# Side-chain replacements in a minibinder for an XRE family transcriptional regulator

The target is an XRE family transcriptional regulator.

Target sequence: MENIDRHWIKVRLARMGRGAQARLADHLGIDPNKMSKIMSGTREIQQDEIPKVLSFFNARIVTHDNLDQDLETLLRGASKLNSDGKRLLQRQLNELLETPSLVQPSESSSRDKQSDSD

Starting binder sequence: SNLIRALLVFLELQDEVEEIFARLRKKGASEEKVFYELDKFLEKKYSDGDDVNAGKWAFIIAYRILYEQ

Structure prediction before any mutation:
Amino acid sequence: MENIDRHWIKVRLARMGRGAQARLADHLGIDPNKMSKIMSGTREIQQDEIPKVLSFFNARIVTHDNLDQDLETLLRGASKLNSDGKRLLQRQLNELLETPSLVQPSESSSRDKQSDSD
Amino acid sequence: SNLIRALLVFLELQDEVEEIFARLRKKGASEEKVFYELDKFLEKKYSDGDDVNAGKWAFIIAYRILYEQ
Repeated sequence: MENIDRHWIKVRLARMGRGAQARLADHLGIDPNKMSKIMSGTREIQQDEIPKVLSFFNARIVTHDNLDQDLETLLRGASKLNSDGKRLLQRQLNELLETPSLVQPSESSSRDKQSDSD
Repeated sequence: SNLIRALLVFLELQDEVEEIFARLRKKGASEEKVFYELDKFLEKKYSDGDDVNAGKWAFIIAYRILYEQ
């Protein structure tokens, strides 16, 4: 059983950049002053707010019904592949991403994956 | 753009993440605890938030495929 408290929230907000706390407050349906009191510990997170906190951090991933079903279909298919099949699929996906006519032009530039700040 | 990224993260990490899922399930962890640990694991694997979010998307769906009958 995981306790969802202000420390749990603070860690996750810090990774989302500026404005994330205000967006969480809006998702919870509380004003920014109440959200600040939660973060400082002077207001307790209410029982009905815990599921909303969880949905805020999880729901940011899911935006369209068809996309979720599409991904589910792809994951089910990929799970049937053996190691060689998965490797082949990875190569083909990477080749698609290297084909500019097949990639959305507004795609953000890739960031370096090398961060040694451990 | 998100589908390909999510599938690539899934293909890269599926075995590791499913081992994490299985271990947490044996300990009786709730879905909430499982997704909390998934989030921590992905944030250690990727510095790019788009990769982390794509992985969360893929593995939340994968978890529900495995354990929601």

All structures and binding outcomes here are computed by a model rather than measured.

## R5D/I60E

With R5D/I60E, the complex is predicted to be more tightly bound. In the binder's first helix, R5 has no steady contact, whereas D5 forms a salt bridge with target R18. In the third helix, I60 packs against target N58, while E60 only grazes target V11. The binder repositions, and its N2 and E43 engage target R15 and R6, respectively. Acidic side chains plausibly suit this basic surface, although neither replacement is tested alone. Both carry forward into the baseline, the best design so far.

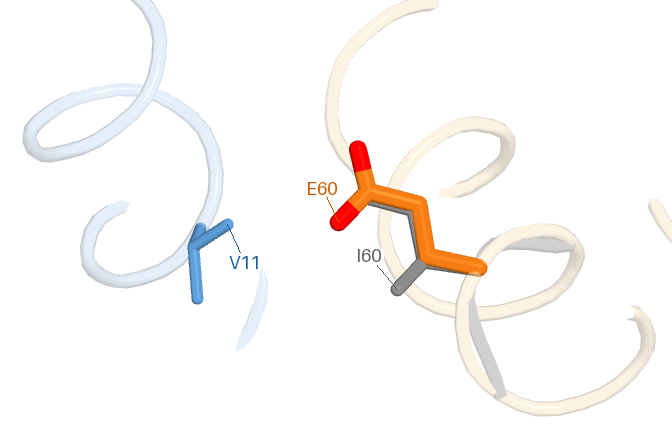
I60E near target V11, with the old binder overlaid on the new pose and the old side chain gray, the new one orange and target residues blue. Dashes in these pictures mark polar contacts in a single prediction; the text goes by what most predictions agree on, which may be fewer bonds.

## N2W/D39R

Versus the baseline, N2W/D39R is predicted to bind far worse. Binder N2 normally hydrogen-bonds to the backbone of target R15, and D39, in the second helix, pairs with target R6 and K10. The candidate has no reliable pose, so its contacts are unknown. Charge repulsion at position 39 or bulk at position 2 could be responsible.

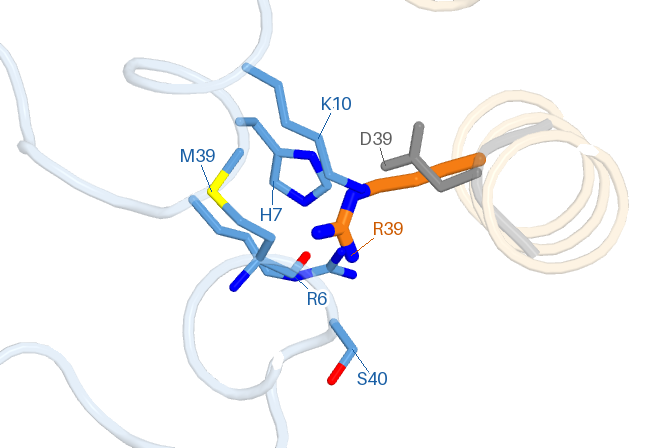
D39R overlaid on the earlier pose, near target R6, H7 and K10.

## N2I/A54D

The computed verdict on N2I/A54D is greatly reduced binding. Isoleucine lacks the hydrogen-bonding amide of binder N2, and aspartate puts a charge where the third helix brushes target A14. The model cannot place this candidate confidently, and the two effects cannot be separated.

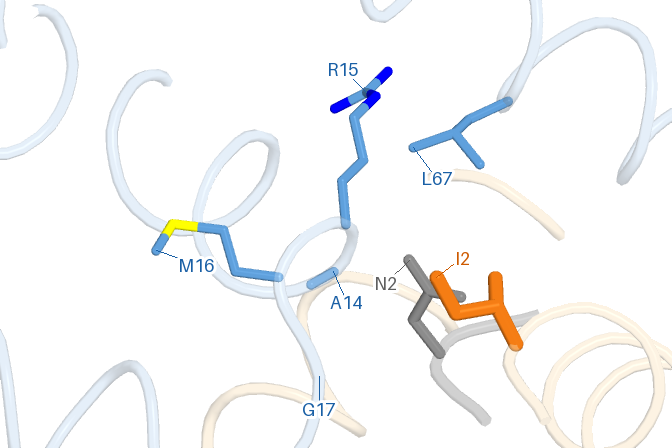
N2I overlaid on the earlier pose, near target R15, M16, G17 and L67.

## W57M

W57M, applied to this baseline, yields a much looser predicted binder. From the third helix, W57 packs against target A14, R15, L67 and L71 and hydrogen-bonds to D68. Methionine retains only L71, and binder N2 also loses target R15. In this setting, the broad indole ring appears to support contacts beyond its own.

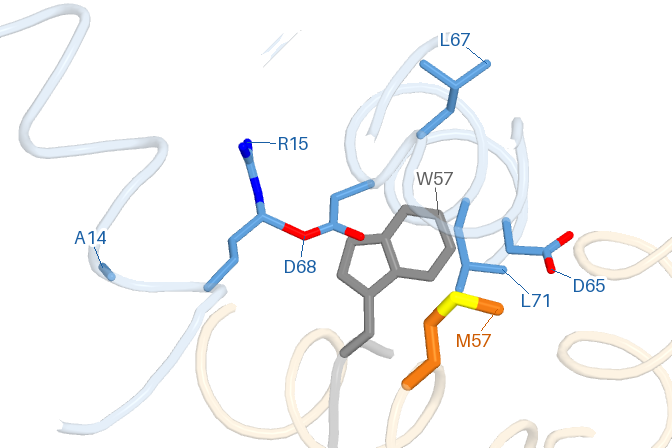
W57M among target A14, R15, L67, D68 and L71.

## L8P

Given L8P, the candidate is expected to fall far short of the baseline in binding. Binder L8 lies against target Q90 and L93, but proline makes no lasting contact, and the pose moves. Proline lacks a backbone amide hydrogen, so it probably disturbs the first helix as well as removing hydrophobic surface.

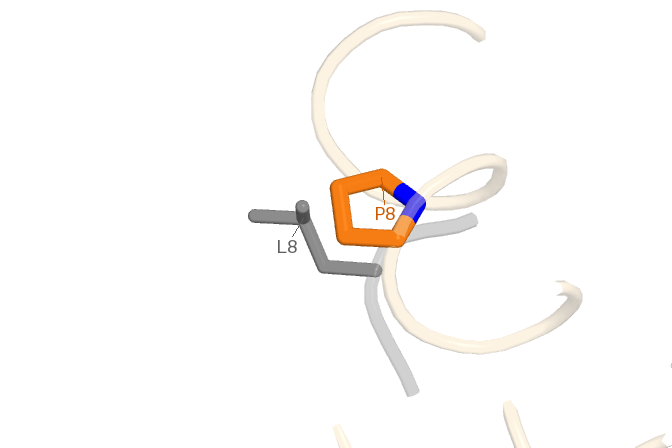
L8P with the old binder overlaid on the new pose and no target residue close enough to draw.

## N2I/W57M

The model suggests that N2I/W57M strongly hinders recognition of the target. Binder I2 touches target L67 in place of R15. Binder M57 reaches target L67 and L71 but gives up A14, R15 and D68. Both positions thus let go of target R15, which may help explain the decline.

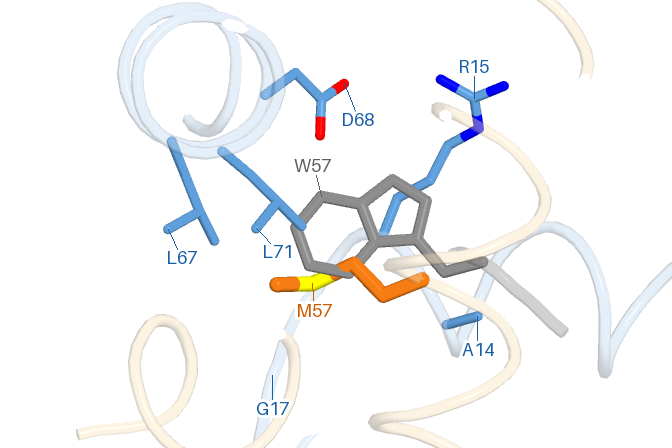
W57M near target A14, R15, L67, D68 and L71.

## V52A/N53D

With V52A/N53D, the modelled complex seems far more loosely bound. In the baseline's third helix, V52 barely reaches target K10, while N53 packs against target K10 and A14 and hydrogen-bonds to Q21. No dependable pose emerges for the candidate. Losing asparagine's hydrogen-bond donor is a possible cause, but the smaller residue at position 52 may also matter.

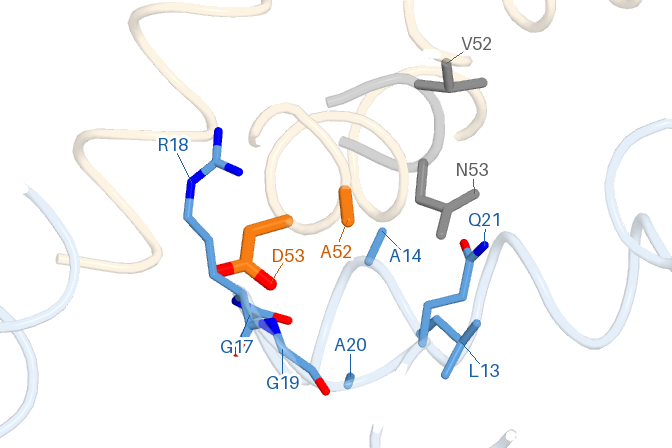
V52A/N53D overlaid on the earlier pose, near target A14, R18 and Q21.

## E43D

Versus the baseline, E43D is predicted to bind about equally well. Binder E43, in the second helix, forms salt bridges with target R6 and K10 and touches S40. The shorter aspartate keeps only K10, suggesting that the extra reach matters little. The baseline retains E43.

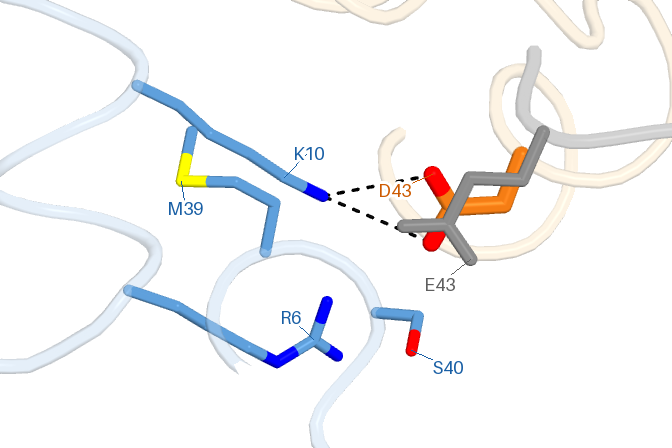
E43D near target R6, K10 and S40.

## L7I

The computed verdict on L7I is reduced binding. Both residues pack from the first helix against target L74 and L93, so these contacts do not explain the result. Isoleucine branches closer to the backbone and may seat the helix differently. Elsewhere, binder N53 loses its hydrogen bond to target Q21.

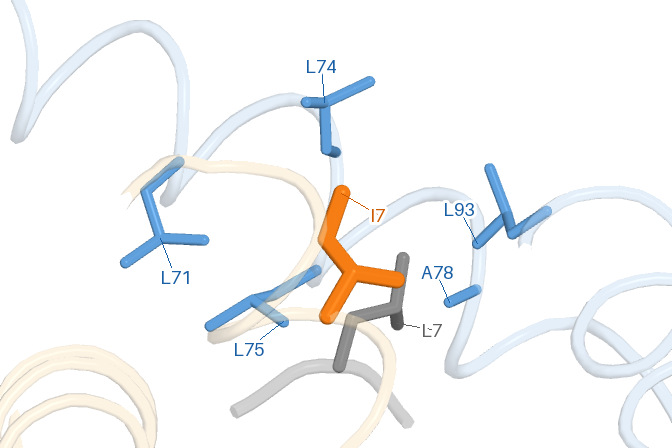
L7I among target L71, L74, L75 and L93.

## K45Y/W57Q

K45Y/W57Q yields a much looser predicted binder. Neither lysine nor tyrosine at binder position 45 holds a target contact. Binder Q57 keeps only target L71 from tryptophan's set of partners, and the pose shifts. The resemblance to W57M points toward position 57, although the pair does not isolate it.

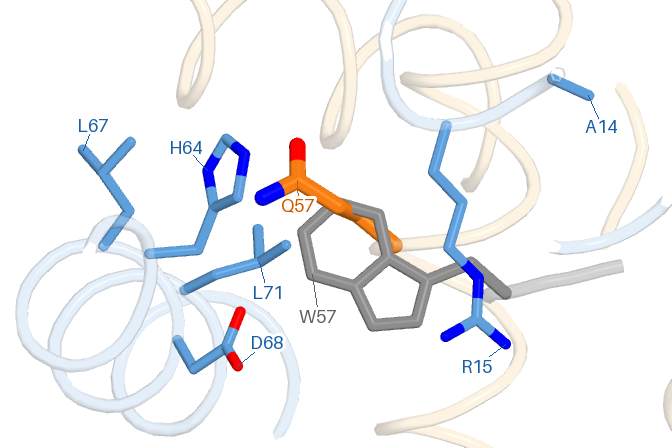
W57Q near target R15, L67, D68 and L71.

## K45R

Given K45R, the candidate is expected to roughly equal the baseline in binding. This second-helix position has no steady target partner before or after, and its charge is preserved. The baseline keeps K45.

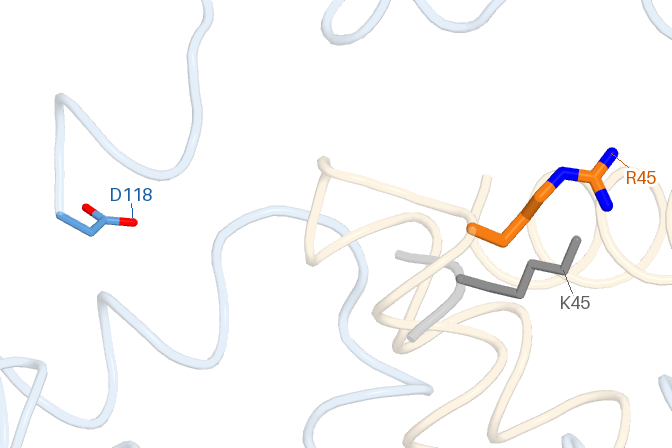
K45R with target D118.

## S1V

The model suggests that S1V hinders recognition of the target. The binder's terminal serine hydrogen-bonds to target E107, whereas valine, which has no hydroxyl, finds no stable partner. The binder shifts and loses the contacts between its N2 and target R15, so serine may help position the first helix.

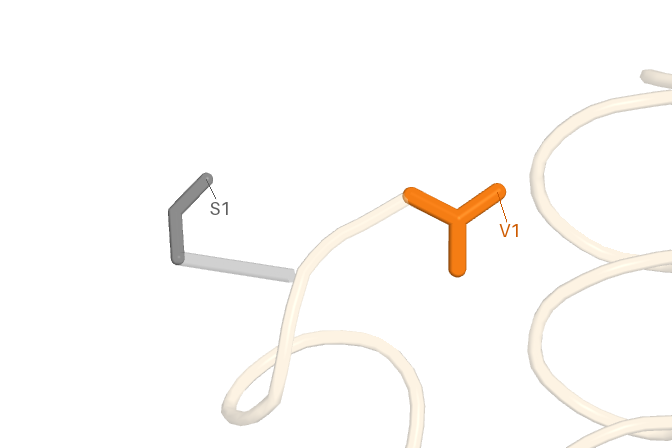
S1V with the old binder overlaid on the new pose and no target residue close enough to draw.

## K56L

With K56L, the complex is predicted to be more tightly bound. Leucine in the third helix preserves lysine's packing against target H7 and K10. It gives up the hydrogen bond to H7, but binder E60 now makes one. Removing a positive charge beside target K10 probably helps, even though binder E43 loses its bridge to target R6. K56L joins the baseline.

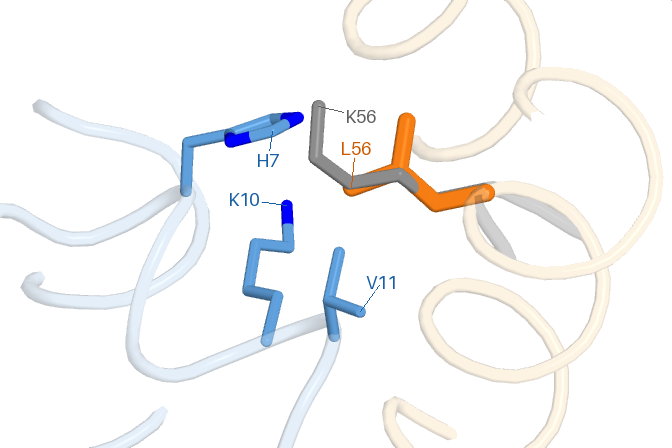
K56L near target H7, K10 and V11.

## A62Y

Versus the baseline, A62Y is predicted to bind better. Alanine in the third helix scarcely touches target L75, while tyrosine extends to target S79. Binder F10 and Q14 also gain packing against S79, and binder A58 against L75. The ring seems to fill spare room along this target helix. A62Y is carried forward.

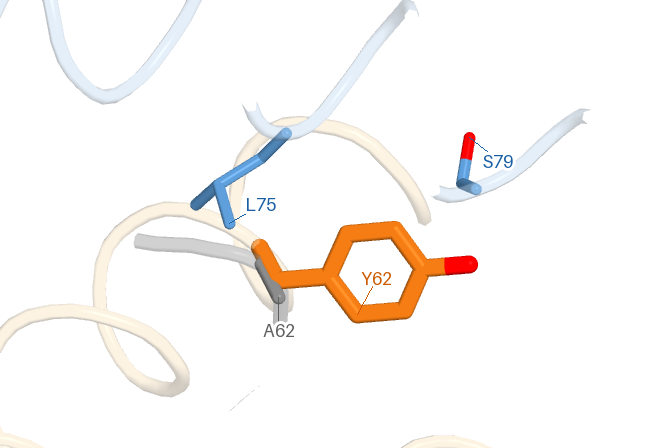
A62Y beside target L75 and S79.

## L24Y/W57M

The computed verdict on L24Y/W57M is greatly reduced binding. Position 24, in the binder's first helix, makes no steady contact in either form. Binder M57 again holds only target L71. The pose shifts, breaking the salt bridges from binder D5 to target R18 and from binder D39 to target R6. This resembles the earlier W57M result, but an indirect effect of Y24 remains possible.

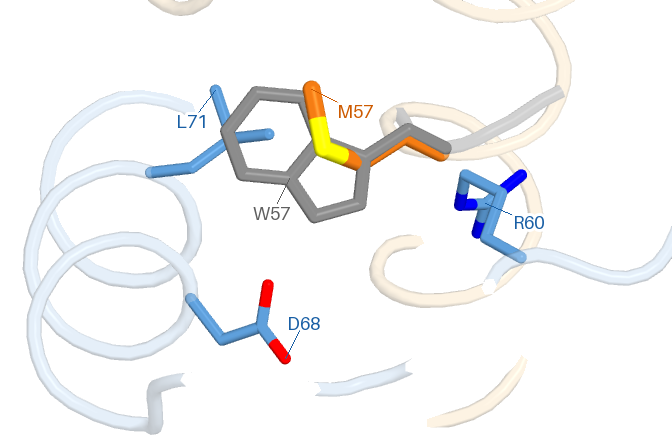
W57M near target R60, D68 and L71, with the old binder overlaid on the new pose.

## N2I

N2I, applied to this baseline, yields a looser predicted binder. Binder I2 packs against target R15, G17 and L67 but cannot make asparagine's hydrogen bond to the R15 backbone. With W57 present, the added packing apparently fails to repay that loss.

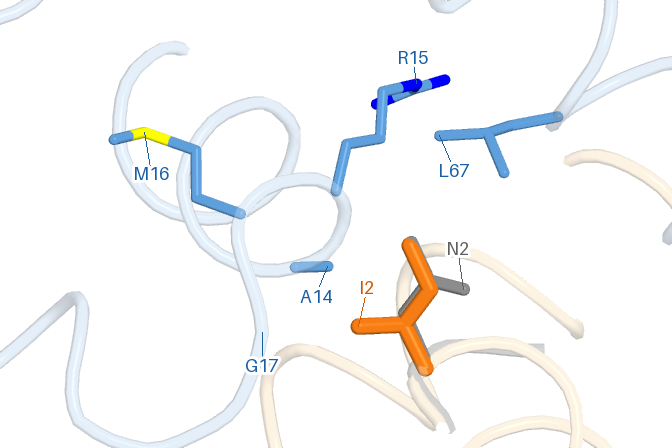
N2I near target R15, M16, G17 and L67.

## N2I/W57M with L56 and Y62

Given N2I/W57M, the candidate is expected to surpass the baseline in binding. Binder I2 trades the hydrogen bond to target R15 for packing against target M16, G17 and L67. Binder M57 gives up target L67 and D68 but this time keeps A14 and R15 alongside L71. Binder L3 and L8 gain target L74 and N94, respectively.

The same pair fares far worse before K56L and A62Y are present, and N2I alone is unfavorable even with them. One inference is that the smaller methionine lets isoleucine settle into the site around target L67, provided the third helix is suitably supported. Both replacements are kept.

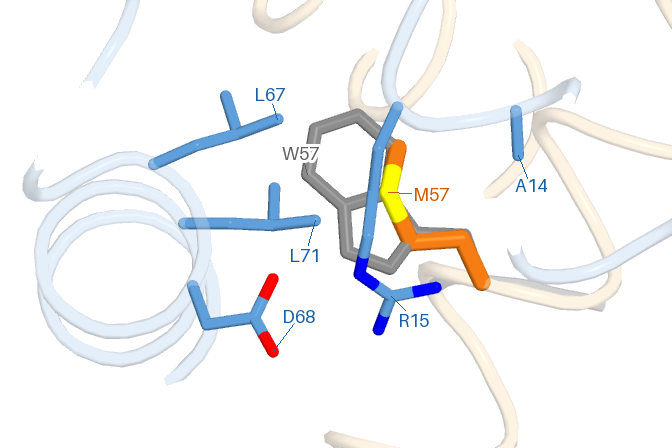
W57M among target A14, R15, L67, D68 and L71.

## The resulting design

The best design combines N2I/R5D/K56L/W57M/I60E/A62Y. It has a confidently modelled interface and is predicted to bind far better than the starting binder.

Final binder sequence: SILIDALLVFLELQDEVEEIFARLRKKGASEEKVFYELDKFLEKKYSDGDDVNAGLMAFEIYYRILYEQ

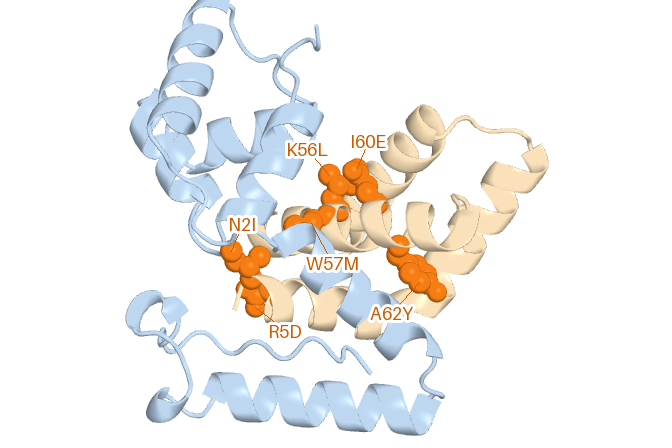
The whole final complex, with the target pale blue, the binder pale orange and side chains that differ from the start shown as orange spheres.

## What the predictions favor against this target

The predictions favor a hydrophobic core. Binder L3, I4, L7, L8, F10, L11 and I61 cover a target surface that includes L67, L71, L74, L75, L89 and L93. Leucine is preferred to isoleucine at binder position 7 and to proline at position 8, while tyrosine at position 62 extends the packing to target S79.

The target's basic patches favor acidic partners: binder D5, D48 and D51 for target R18, binder D39 for target R6 and K10, and either glutamate or aspartate at binder position 43 for target K10. Binder position 56, also beside K10, does better with leucine than lysine. The hydrogen bonds from binder S1, N53 and E60 to target E107, Q21 and H7, respectively, appear worth preserving.

Candidates carrying D39R, N53D, A54D, N2W or W57Q fare poorly, so these replacements are best avoided, though each is seen only in a pair. Binder positions 2 and 57 are best chosen together: asparagine with tryptophan is favored in the earlier background, and isoleucine with methionine only once L56 and Y62 are in place.